# Reading a nanobody interface on a RelE/ParE toxin, one side chain at a time

The target was a type II toxin-antitoxin system RelE/ParE family toxin from an unclassified Sphingopyxis, or possibly one domain of it: MKRVIWTEAAINDLHAIERYLVETYSPVFARQIIASLIEAAHWLLDHPHGGSPLQIEGWRKWRPRKSRHILIYRTANDGIEVLRVRQERNDWRPVPQD

The starting binder was a nanobody of 121 residues: QVQLVESGGGLVQAGGSLRLSCAASGFTVSDGNMHWYRQAPGKEREWVAAILGGKGKTHYADSVKGRFTISRDNAKNTVYLQMNSLKPEDTAVYYCNVFGTDTDGKVDLYWGQGTQVTVSS

Folding the sequences together gives this model.
């Protein structure tokens, strides 16, 4: 059965993002963003090549639609592994640029 | 698997106090950001309070500041909501919530089944 695996670093990234959003905006907004990131990872389970390749072989990045955050992940036979979650600097809205 | 079980709800008169508990299993409460929400009949679920991972910094909705205190007991893996000076408008089902990782590495938003708080005038 295919599944999403999150590394310890990626989980820590999600917690840090939630803390930041709670303190900067609101707990309601923070929860919405965290839920959307988890949903985006599940979308990648059905679309494992949806992200763009990175310099490290096998690693890809995916910016969910209308998101300021990027999932860094790799594909595996039994699903995907989310390696990091990063906030895109200098732009609070996604801009489709390769 | 992450499970959250709320308890401690009940019927209380206005001005009274209750302490809610959220017992967690499959997840260490100090590793995540634990939230309390509530939902009154016919209304949307409303955020109440949070205790963040690590140092345990707390946050409260304006409607409960000064009356409610969120805390945790890491040894019992339990988060608490001490509710003082209760008002009829606090009547709701109270839920705890976290995103967390179960023993199989699955990350999701986990909710308890809720505990009913009824404040009579």
């Amino acid at each position: 059965m295919k599944r999403v695996i999150w590394t310890e670093a990626a989980i820590n990234d999600l917690h840090a993002i939630e803390r930041y959003l709670v303190e900067t905006y609101s707990p309601v907004f923070a929860r919405q963003i965290i839920a959307s990131l988890i949903e985006a990872a599940h979308w990648l389970l059905d679309h494992p090549h949806g992200g763009s390749p990175l310099q490290i072989e096998g690693w890809r990045k995916w910016r969910p639609r209308k998101s300021r955050h990027i999932l860094i992940y790799r594909t595996a036979n039994d699903g995907i592994e989310v390696l990091r979650v990063r906030q895109e600097r200098n732009d609070w809205r996604p801009v489709p640029q390769d | 698997q992450v499970q959250l079980v709320e308890s401690g709800g009940g019927l209380v008169q206005a001005g009274g106090s209750l302490r809610l508990s959220c017992a967690a299993s499959g997840f260490t409460v100090s590793d995540g950001n634990m939230h309390w929400y509530r939902q009154a009949p016919g209304k949307e679920r409303e955020w109440v309070a949070a205790i963040l991972g690590g140092k345990g910094k707390t946050h409260y909705a304006d409607s409960v500041k000064g009356r409610f205190t969120i805390s945790r007991d890491n040894a019992k893996n339990t988060v608490y909501l001490q509710m003082n000076s209760l008002k009829p408008e606090d009547t709701a089902v109270y839920y705890c919530n976290v995103f967390g990782t179960d023993t199989d590495g699955k990350v999701d938003l986990y909710w308890g089944q809720g505990t009913q708080v009824t404040v009579s005038s």

The site was mostly helical. The nanobody's CDR1 and CDR2 loops met the target's Glu18, Arg19, Val22 and Glu23, while its framework lay against Pro27 and Arg31. CDR3 covered a largely hydrophobic patch that included the target's Trp6, Ile11, Leu14, Ile34 and Ile38. Residues are numbered sequentially along each chain, without an antibody numbering scheme.

All structures and binding effects described here were computed, and none was measured. Each candidate was built on the best design so far, called the working design, and compared with it.

## Around the target's Ile11 to Glu23

The first candidate, Thr101Glu in CDR3, left computed binding about where it was. Threonine had packed against the target's Ile11, and glutamate did too, presumably through the carbons of its side chain. The new charge found no partner, and Thr101 stayed.

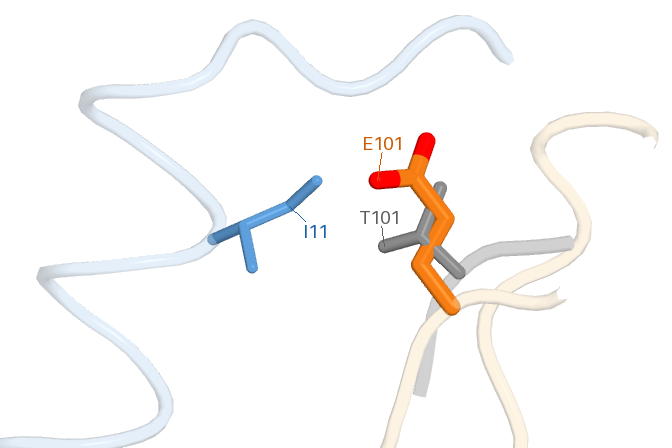
Thr101Glu beside the target's Ile11, with the old side chain in gray, the new one in orange and target residues in blue. Each close-up shows one of several predicted models, with close polar atoms joined by dashes; only those that persist from model to model count as bonds in the text.

Lys57Ala in CDR2 also scored level with the working design. Lysine had formed a salt bridge with the target's Glu23, which alanine only grazed. That bridge seems to have contributed little, as is common for charge pairs open to water. The substitution was not kept.

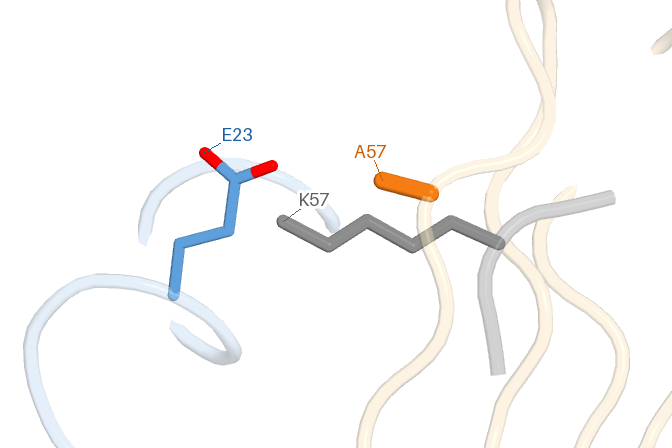
Lys57Ala next to the target's Glu23.

Combining Gly53Ser with Asp108Ser made no appreciable difference to predicted binding. In CDR2, Ser53 turned a faint contact with the target's Arg19 into a hydrogen bond, while in CDR3, Ser108 lost the aspartate's marginal contact with Ile38. The binder's Tyr37 also came off the target's Arg31. Neither serine was carried forward.

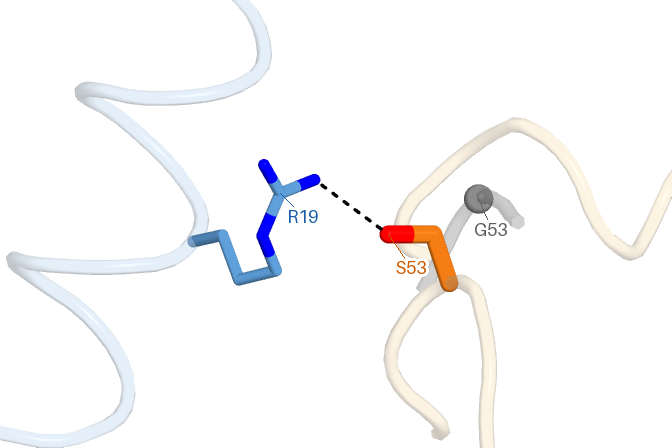
Gly53Ser and the target's Arg19.

With Asn97Arg, at the base of CDR3, computed binding again held steady. Asparagine had only brushed the target's Arg31, whereas arginine formed a salt bridge with Glu18. However, the binder's Val107 lost its packing on the target's Ile11, and Leu109 lost Ala35, which may have offset the bridge. Asn97 remained.

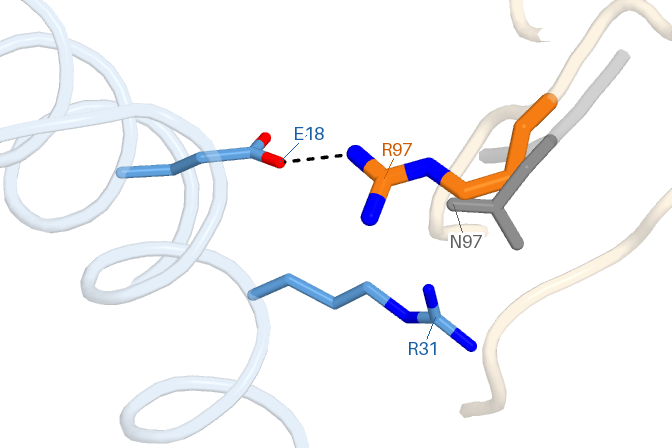
Asn97Arg with the target's Glu18 and Arg31.

The pair Leu52Phe and Asp104Thr was predicted to bind about as well as the working design. Leu52 in CDR2 had rested on the target's Arg19, and the larger ring spread across Val22 and Glu23 as well. Thr104 came just within reach of the target's Ile5, where aspartate had made no lasting contact. The wider coverage brought no evident benefit, and both were set aside.

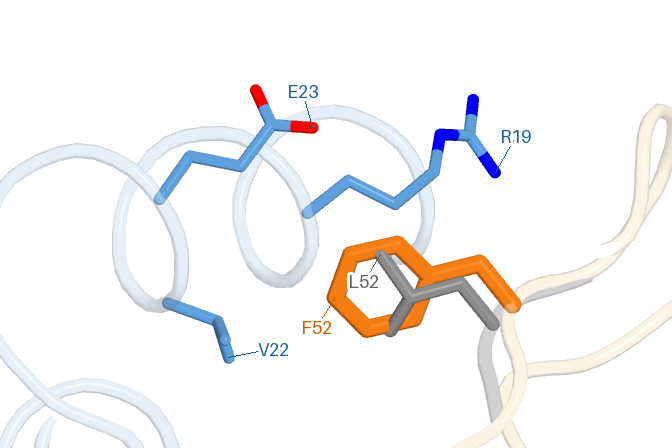
Leu52Phe against the target's Arg19, Val22 and Glu23.

Asn33Ile in CDR1 was predicted to improve binding. Asparagine had packed on the target's Glu18 and hydrogen-bonded to it. Isoleucine gave up the bond, kept the packing and extended it to Val22, while the binder's Asn97 gained a hydrogen bond to the target's Arg31. Covering a valine and the carbon stem of a glutamate with a nonpolar side chain was probably worth more than the lost bond. This became the working design.

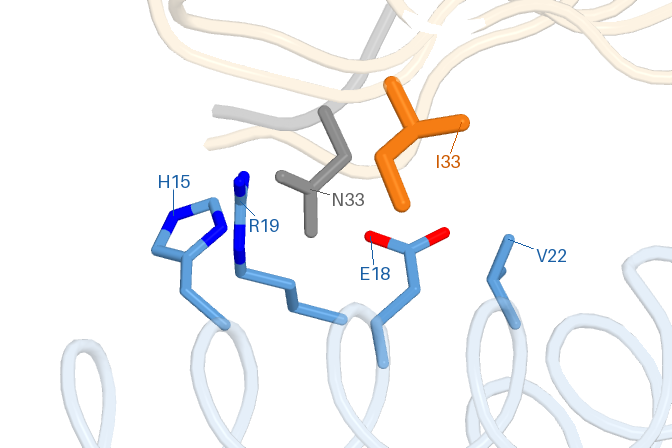
Asn33Ile among the target's His15, Glu18, Arg19 and Val22.

## CDR3 and the hydrophobic patch

Val107Arg together with Leu109Asn sent computed binding sharply down. Val107 had sat against the target's Trp6, Ile11 and Ile38, and Leu109 against Arg31 and Ala35. The candidate could not be placed reliably on the target, so its new contacts are unknown. Putting charged and polar groups on a mostly greasy surface is a likely cause, though the blame cannot be divided between them. Both were discarded.

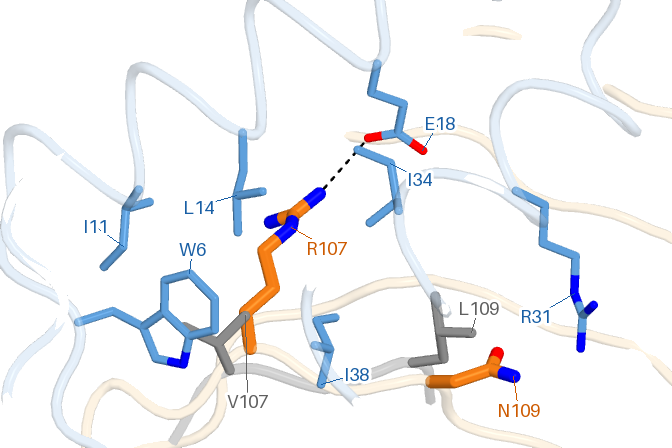
Val107Arg and Leu109Asn with the target's Trp6, Ile11, Leu14, Glu18, Arg31, Ile34 and Ile38.

Leu109Ile on its own scored about the same as the working design. Isoleucine packed on the target's Arg31 and Ala35 just as leucine had, suggesting that either branching pattern suited this spot. Leucine was retained.

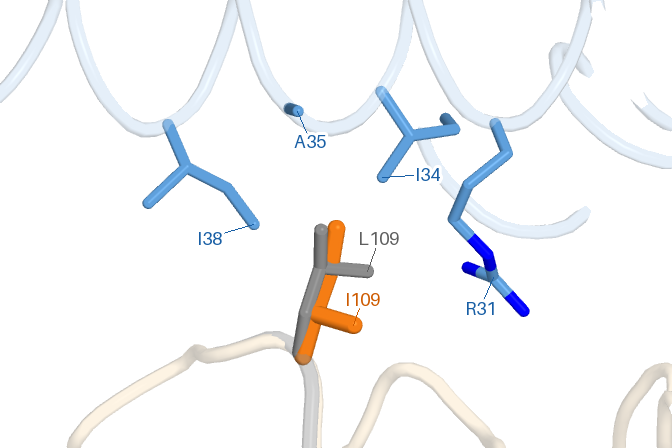
Leu109Ile near the target's Arg31, Ile34, Ala35 and Ile38.

A candidate carrying Phe99Glu and Val107Trp was predicted to bind far worse. Phe99 had covered the target's Leu14, His15, Glu18 and Ile34, adjoining the surface under Val107. No trustworthy binding arrangement emerged after the change. Glutamate may have brought a negative charge among hydrophobic residues and close to the target's Glu18, and tryptophan may have been too large for the valine's place. The pair was dropped.

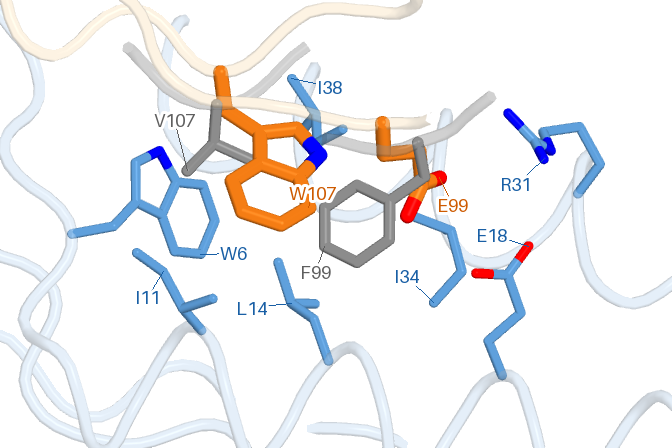
Phe99Glu and Val107Trp with the target's Trp6, Ile11, Leu14, Glu18, Arg31, Ile34 and Ile38.

Leu52Tyr with Leu109Glu was predicted to impair binding. Leu52 by then lay on the target's Val22 and Glu23; tyrosine kept both, reached Arg19 and hydrogen-bonded to Glu23. Glu109 traded leucine's packing on the target's Arg31 and Ala35 for a salt bridge with Arg31. Meanwhile the binder's Asn97 lost its hydrogen bond, and Phe99 moved off the target's Leu14 and His15 and onto Arg31. The new polar contacts apparently failed to repay that disturbance, and the working design stood.

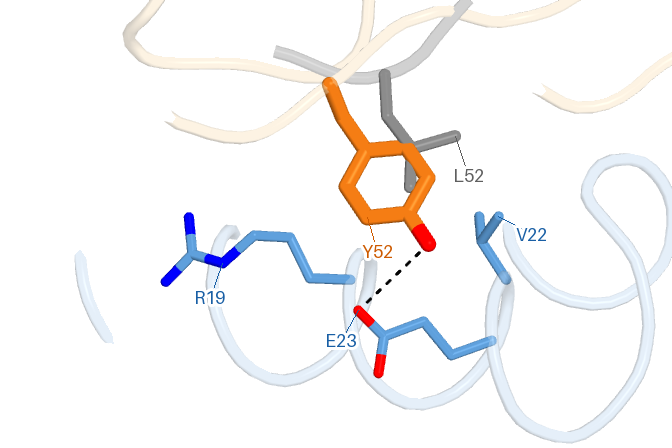
Leu52Tyr beside the target's Arg19, Val22 and Glu23.

## The CDR3 tip and the target's first strand

Computed binding went up with Gly105Arg and Lys106Arg. Neither original residue had held a consistent contact with the target. Arg105 packed on the target's Ile5 and Trp6, made a backbone-to-backbone hydrogen bond with Trp6 and formed a salt bridge with Glu81, extending the interface onto the strands. Arg106 merely sat near the target's Arg3, a like charge. The contacts point to Arg105 as the useful change, but it was never tried alone. Both entered the working design.

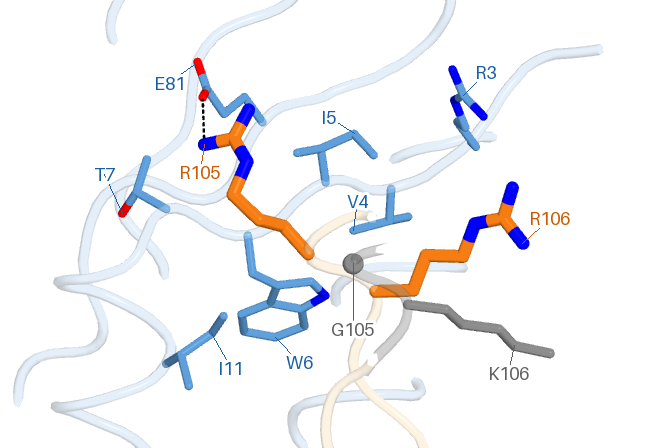
Gly105Arg and Lys106Arg alongside the target's Arg3, Val4, Ile5, Trp6, Thr7, Ile11 and Glu81.

## Across the target's helices

Phe99Leu was predicted to improve binding by a large margin. Leucine touched the same target residues as phenylalanine: Leu14, His15, Glu18 and Ile34. The binder's His35 also recovered a hydrogen bond to the target's Glu18 that it had made in the starting design. These contacts hardly explain so large a gain. Perhaps the smaller, more flexible side chain fitted between the helices with less strain. Leu99 was carried forward.

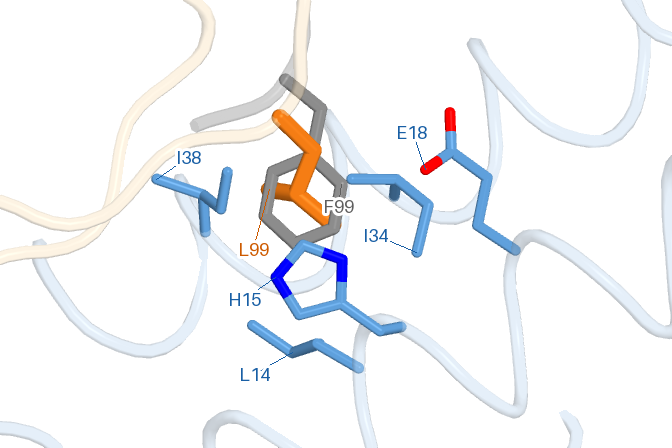
Phe99Leu among the target's Leu14, His15, Glu18, Ile34 and Ile38.

Gly53Pro had little effect on predicted binding. Proline packed on the target's Arg19, where glycine had no stable contact, but the binder's Leu99 lost its packing on the target's Glu18. As with the earlier serine, reaching Arg19 from this position brought no net gain, and glycine stayed.

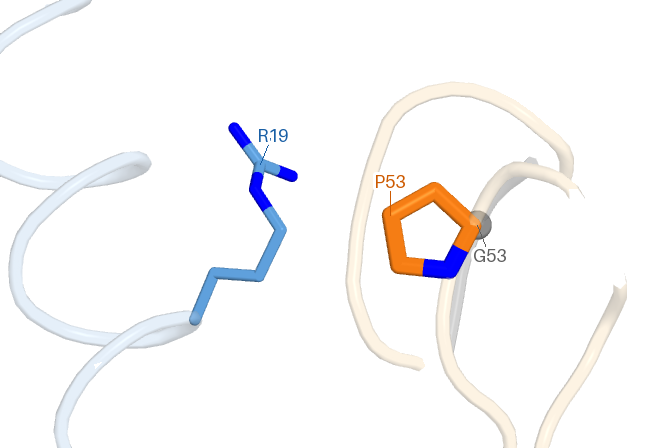
Gly53Pro next to the target's Arg19.

Leu99Tyr plus Val107Phe scored far below the working design. Tyr99 left the target's Leu14, His15 and Glu18, packing instead on Arg31, Ile34 and Ile38 and hydrogen-bonding to the backbone of Arg31. Phe107 kept the valine's partners and added the target's His15. The binder's His35 lost its bond to the target's Glu18, and Leu109 slipped off Ala35. Two rings probably crowded a space that aliphatic side chains had filled comfortably. Neither was kept.

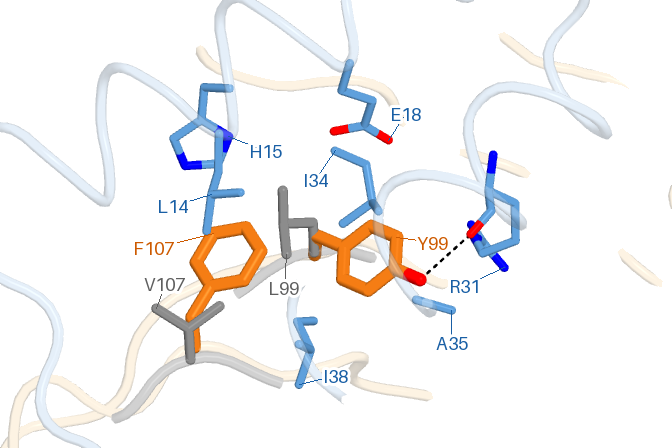
Leu99Tyr and Val107Phe with the target's Leu14, His15, Glu18, Arg31, Ile34, Ala35 and Ile38.

The candidate with His35Trp and Thr101Gln was predicted to bind better. In CDR1, tryptophan preserved histidine's hydrogen bond to the target's Glu18 and its packing on Pro27 and Arg31, and added packing on Glu18 and Val22. An indole suits such a spot because it offers both a hydrogen-bond donor and a broad nonpolar face. Gln101 stayed on the target's Ile11, as threonine had, and also hydrogen-bonded to the backbone of Trp6.

Nearby, the binder's Leu99 reached the target's Ile11, and Arg105 exchanged its packing on Trp6 for a further hydrogen bond to that residue's backbone, although CDR2 lost some packing. Either substitution could have supplied the gain, and the working design took both.

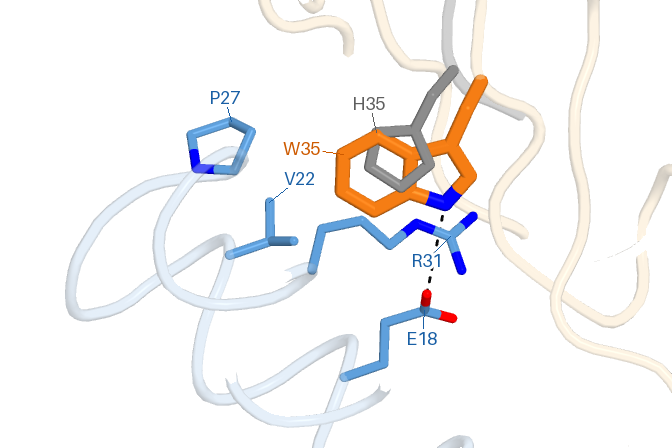
His35Trp against the target's Glu18, Val22, Pro27 and Arg31.

Val98Tyr with Val107Arg was predicted to impair binding severely. Val98 had only skimmed the target's Arg31, while Val107 had packed on Trp6, Ile11 and Ile38. Neither replacement held a contact, and the nanobody shifted on the target. Trp35 and Gln101 lost their hydrogen bonds, and Arg105 left the target's Ile5. Both candidates containing Arg107 had now fared very poorly, which suggests that the patch disfavored a long, charged side chain. Both valines remained.

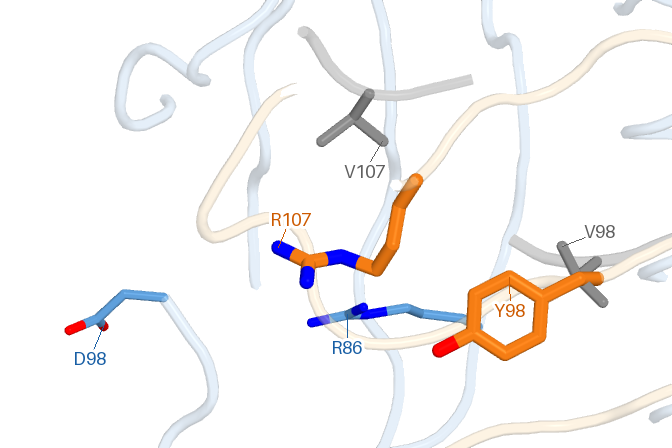
Val98Tyr and Val107Arg with the target's Arg86 and Asp98, the old binder superimposed on the candidate's pose.

Computed binding fell steeply with Asp31Leu and Leu99Ala. In CDR1, Leu31 made glancing contact with the target's Arg19, where aspartate had held none. Leu99 had packed on the target's Ile11, Leu14, His15, Glu18 and Ile34, but alanine was left with only a backbone hydrogen bond to His15. The binder's Ile33 also lost the target's Val22. A gap at position 99 is the likelier cause, although the substitutions were not separated. Neither was adopted.

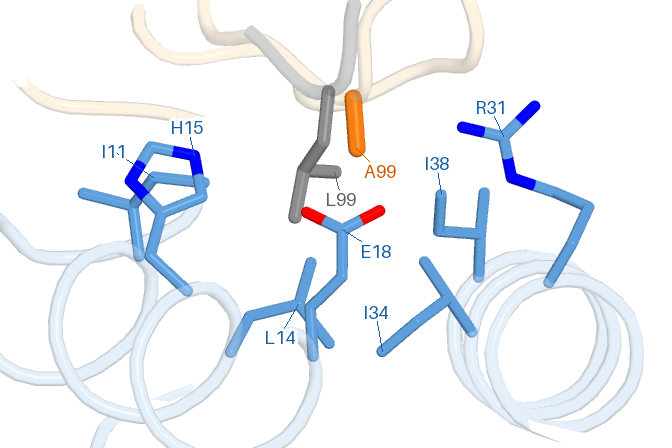
Leu99Ala with the target's Ile11, Leu14, His15, Glu18, Arg31, Ile34 and Ile38.

## What this target wants

The best design overall carried Asn33Ile, His35Trp, Phe99Leu, Thr101Gln, Gly105Arg and Lys106Arg. It had a confidently modelled interface and was predicted to bind far better than the starting nanobody.

Its sequence was: QVQLVESGGGLVQAGGSLRLSCAASGFTVSDGIMWWYRQAPGKEREWVAAILGGKGKTHYADSVKGRFTISRDNAKNTVYLQMNSLKPEDTAVYYCNVLGQDTDRRVDLYWGQGTQVTVSS

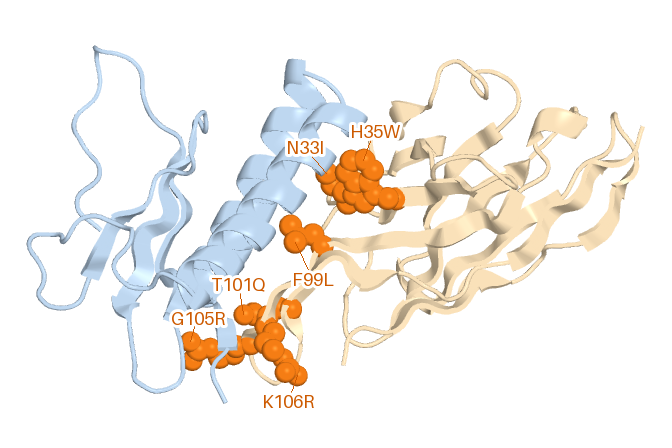
The whole final complex, with the target in pale blue, the binder in pale orange and side chains that differ from the start as orange spheres.

The predictions favored aliphatic CDR3 side chains of moderate size on the target's hydrophobic patch. Leucine at binder position 99, over the target's Leu14 and Ile34, was the clearest single gain. Valine at 107 sat on the target's Trp6, Ile11 and Ile38, and either leucine or isoleucine served at 109, on Arg31 and Ala35.

Around the target's Glu18 and Val22, the predictions favored nonpolar cover from the binder's Ile33 and Trp35, with tryptophan still donating a hydrogen bond. The binder's Trp47, Leu52 and His59 lined the neighboring surface, and its Asn97 hydrogen-bonded to the target's Arg31. At the other end, the favored design used long polar side chains, Gln101 and Arg105, with hydrogen bonds to the backbone of the target's Trp6 and a salt bridge from Arg105 to Glu81.

The predictions argued against charge or aromatic bulk at binder positions 99 and 107, alanine at 99, and polar side chains at 109, although most of that evidence came from paired substitutions. Extra contacts from CDR2 to the target's Arg19 and Glu23 brought no computed gain, and neither did salt bridges that came at the expense of hydrophobic packing.